The target was a thioredoxin domain-containing protein from a Flavobacteriales bacterium.

Target sequence: MKHLFHLSALTLSLLFTACSSNAQQPSKSAPSPAATRIDVIQFHSEHRCETCLNIEAMTKEVLNTGFAVQMKDGTFTFRLVNVEEEANEKVAEEFGAYGTALFLHVHKNGKDEKIDLTEWAFMHASDAAAFKAELTQKLRAKL

Starting nanobody, numbered sequentially: EVQLVESGGGVVQPGGSLRLSCVASRIISGFTIMAWYRQTPGNQRDWLATIAGTGFINYADSVKGRFTVSRDNAKNTVYLQMNSLRPEDTALYYCRDMKGGYWGQGTLVTVSS

All structures and effects described here were computed rather than measured, and real binding may differ.

The first variant, carrying binder substitutions G53A in CDR2 and M98T in CDR3, was predicted to bind much more weakly than the starting sequence. M98 had rested against target C49 and formed a main-chain hydrogen bond with target T100, while the G53 backbone had bonded to target E119. The variant could not be placed reliably. A short, branched threonine may fill methionine's space poorly, although either substitution could have been responsible.

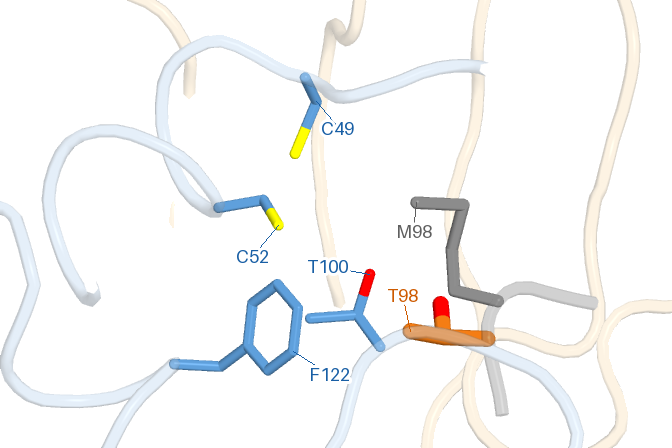
Binder substitution M98T beside target C49 and T100, with the old side chain gray, the new one orange and target residues blue. Dashes in these pictures mark polar contacts in a single prediction; the text counts only contacts that most of the models share.

Combining T32S, M98E and K99Y also gave a large predicted loss. Binder T32 had only grazed target E119, but K99 had formed a salt bridge with target D116 and backbone bonds with target Y98 and G99. No dependable binding mode emerged, plausibly because the variant removed a charge pair and put an acid where methionine had packed.

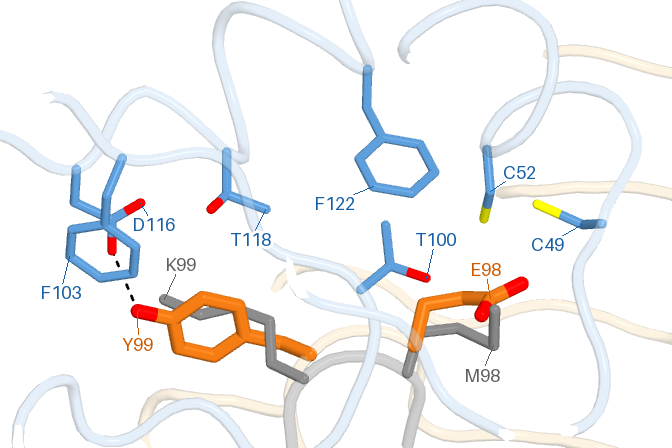
K99Y and M98E with target C49, T100, D116 and T118.

The M98A and G101S variant underperformed severely in silico. Binder G101 had lain at the margin of target Y98 and G99, and the new complex was too uncertain to interpret. Alanine probably could not replace methionine against target C49, though a cost from losing the flexible glycine remained possible.

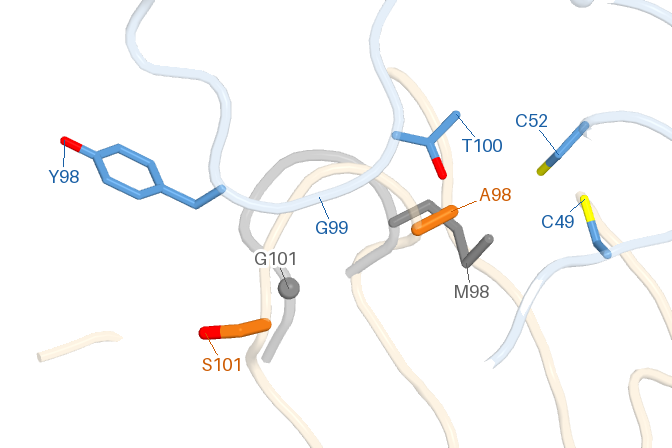
M98A and G101S, superimposed on the parent pose, with target C49, Y98, G99 and T100.

With F56Y and R96K, the nanobody was predicted to bind more weakly. F56 had packed against target M123, and R96 had hydrogen-bonded to target S45 and the backbone of target H47. Without a trustworthy pose, the effect of adding a hydroxyl near methionine could not be separated from that of replacing the arginine.

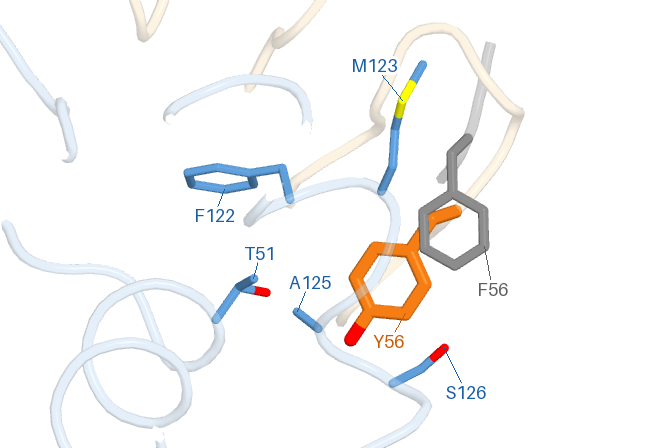
F56Y near target F122, M123 and S126.

A52I and F56I, both in CDR2, produced a predicted gain, and this variant became the parent sequence. Whereas A52 had scarcely reached target E119, I52 packed against target F122 and M123, and I56 kept the contact with the latter. Better coverage of this hydrophobic helical surface apparently outweighed the loss of the bond between the binder's G53 backbone and target E119.

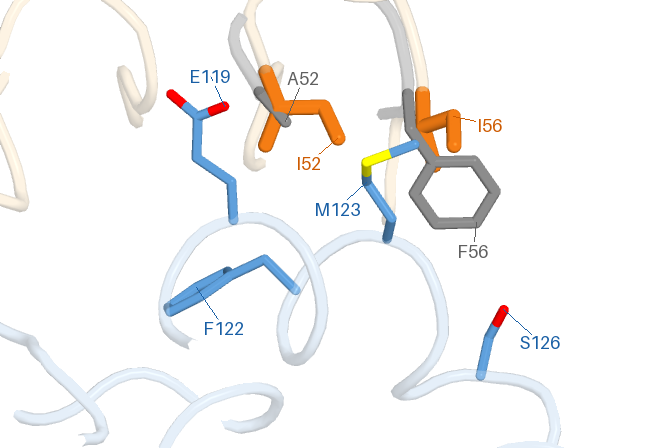
A52I and F56I with target E119, F122 and M123.

Adding T32H and T54W to the new parent sequence caused a large predicted loss. The two threonines had made only glancing contact with target E119 and M123, respectively. Bulkier rings may have crowded the helix, but the variant had no reliable pose, and the earlier contacts did not explain so large an effect.

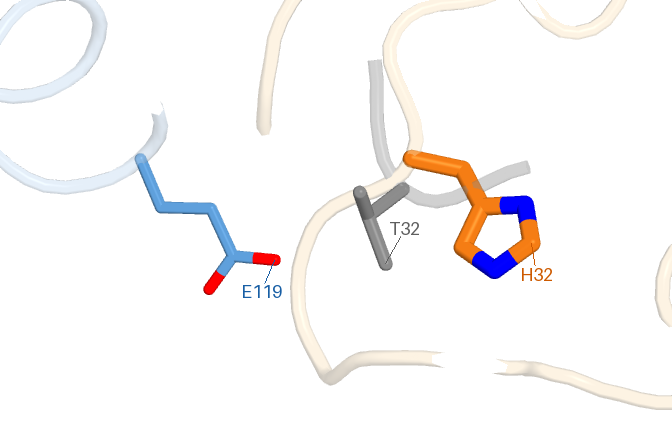
T32H beside target E119.

T32A with K99Y underperformed the parent sequence in silico. A32 made no persistent contact. Y99 hydrogen-bonded to target D116 and lay against it and target T118, but lacked lysine's salt bridge and its backbone bond to target G99. The nanobody also shifted, so that framework Y37 and R45 lost their hold on target H47. New contacts from binder W47, I52 and T54 to target H47, T51 and M123, respectively, seemed insufficient compensation.

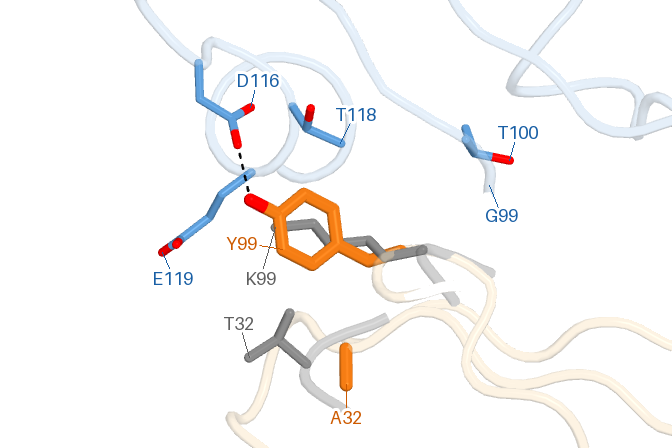
K99Y and T32A with target G99, D116, T118 and E119.

Weaker binding was likewise predicted for T32G with R96F. Binder position 32 still brushed target E119, whereas F96 found no stable partner and gave up arginine's hydrogen bonds to target S45 and the backbone of target E46. A nonpolar ring may suit this polar spot poorly, or glycine may have loosened CDR1.

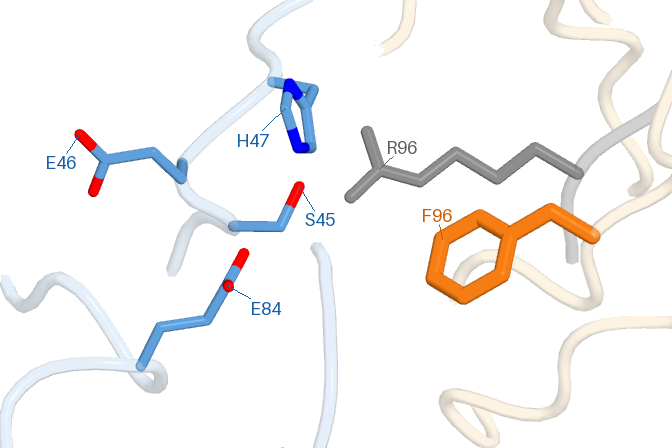
R96F near target S45, E46 and H47.

The R96H and K99R variant outperformed the parent sequence in silico, and both substitutions were carried forward. R99 preserved lysine's backbone bond to target G99, salt bridge with target D116 and packing against target T118. H96 only just reached target S45, suggesting that the hydrogen bonds of R96 were dispensable. Arginine's broad charged group at binder position 99 may fit the acidic surface better, but no new contact accounted for the gain.

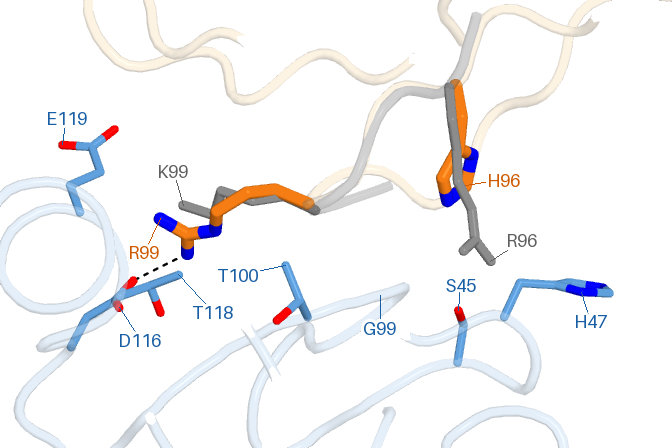
K99R and R96H with target S45, G99, D116 and T118.

I33Q and G100S together were predicted to weaken binding greatly. Binder I33 had sat against target F122, while G100 had lightly touched target Y98. The resulting orientation was uncertain. A polar amide is probably a poorer partner for the phenylalanine ring, although serine could also have constrained CDR3.

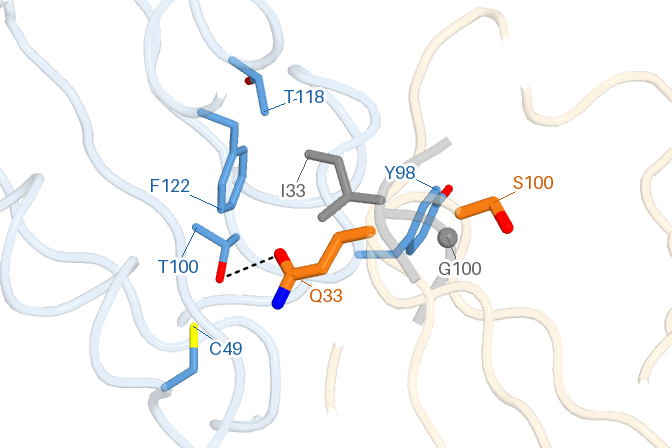
I33Q and G100S with target Y98, T118 and F122.

A predicted loss followed I52G and G101L. Removing the side chain at binder position 52 abolished its packing against target F122 and M123. L101 gained a contact with target E84, but leucine against an acidic residue was presumably a poor exchange for that hydrophobic fit.

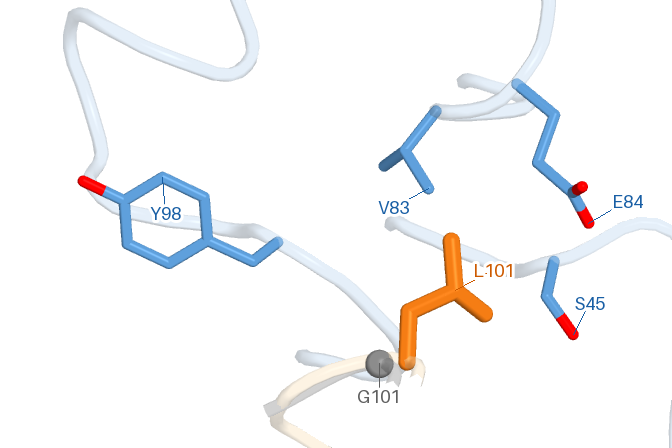
G101L near target V83, E84 and Y98.

The variant bearing N58D and R99N underperformed by a wide margin in silico. Binder N58 had hydrogen-bonded to target T51, and R99 had paired with target D116. No credible complex was obtained. Both substitutions made the binder more negative, which may be unfavorable against a site containing target E50, D116 and E119.

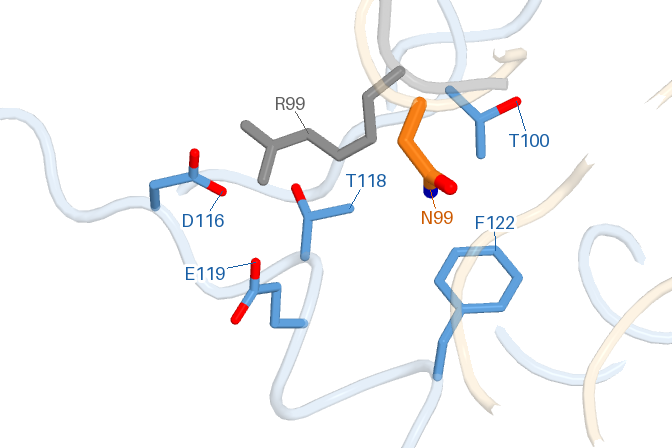
R99N with target D116, T118 and E119.

Introducing I33K and Y59F led to much weaker predicted binding. Binder Y59 had made only marginal contact with target E50, so placing a charge at position 33, against target F122, seemed the likelier cause. This agreed with the I33Q variant, although neither had a dependable pose or tested that position alone.

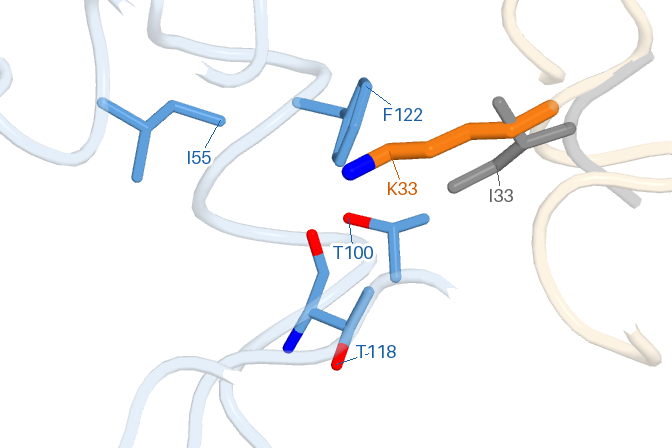
I33K, superimposed on the parent pose, with target I55, T118 and F122.

F31R combined with R99Y was a predicted loss. R31 kept phenylalanine's contact with target E119 and added a salt bridge to it. Y99 stayed against target T118, but traded the salt bridge with target D116 for a hydrogen bond and lost the backbone bond to target G99. Binder N58 also released target T51. The new charge pair in CDR1 apparently did not offset these changes.

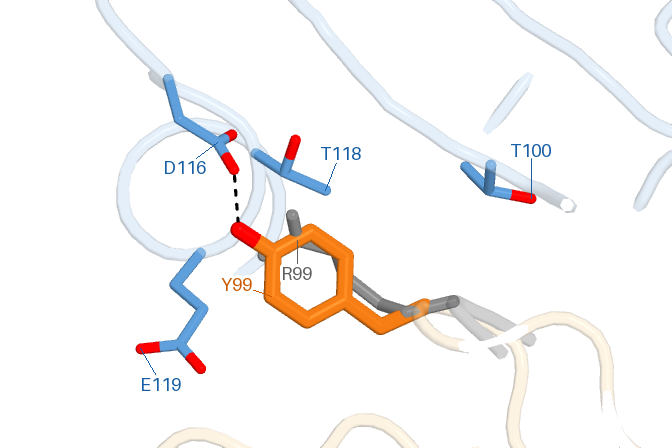
R99Y beside target D116, T118 and E119.

T32H with R99N was predicted to bind far more weakly. Binder T32 had no consistent contact in the parent sequence, and the variant's placement was unresolved. Asparagine is short and neutral, so loss of the salt bridge to target D116 was a plausible cause, though T32H had also appeared in an earlier large loss.

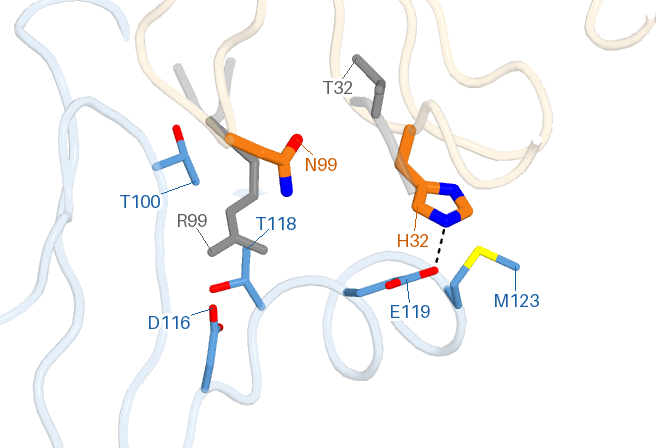
R99N and T32H with target D116, T118 and E119.

The F31L, T54E and I56V variant was predicted to bind more tightly and replaced the parent sequence. The smaller V56 still packed against target M123, L31 gave up phenylalanine's contact with target E119, and E54, like the threonine before it, had no lasting partner. These contacts did not explain the gain, and no single substitution could be credited.

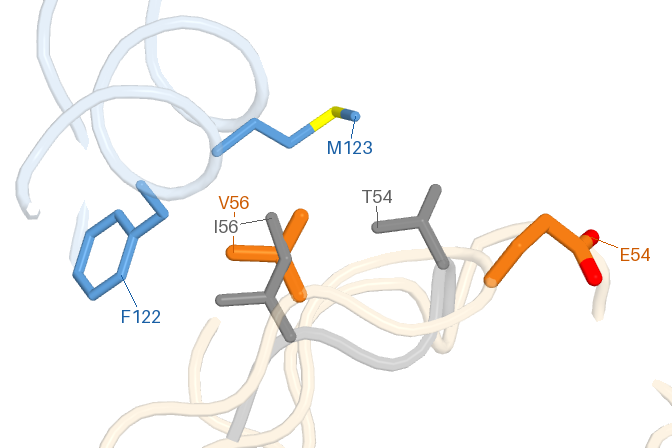
I56V and T54E with target F122 and M123.

This variant was the best overall, carrying F31L, A52I, T54E, F56V, R96H and K99R. It far outperformed the starting nanobody in silico, and its interface was modelled with moderate confidence.

Final sequence: EVQLVESGGGVVQPGGSLRLSCVASRIISGLTIMAWYRQTPGNQRDWLATIIGEGVINYADSVKGRFTVSRDNAKNTVYLQMNSLRPEDTALYYCHDMRGGYWGQGTLVTVSS

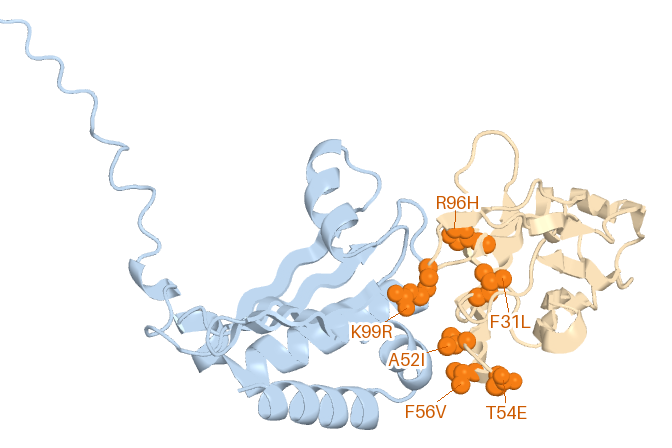
The final complex, with the target pale blue, the binder pale orange and side chains that differ from the start as orange spheres.

Taken together, the predictions favored aliphatic side chains over target F122 and M123, supplied by binder I33, I52 and valine or isoleucine at position 56. In CDR3, they favored methionine at position 98 against target C49 and T100, and a long, positively charged residue at 99, with both backbones bonded to the target loop at G99 and T100. In the final model, binder R99 formed salt bridges with both target D116 and E119, and binder T32 hydrogen-bonded to the latter. Framework Y37, R45 and W103 surrounded target H47, and binder W47 covered target C49 and E50, although these framework positions were never varied.

The predictions disfavored polar or charged residues at binder position 33, glycine at 52, replacement of T32 or M98, and neutral residues at 99, even a tyrosine able to hydrogen-bond to target D116. Because every variant combined substitutions, these preferences were inferred from grouped changes rather than isolated effects.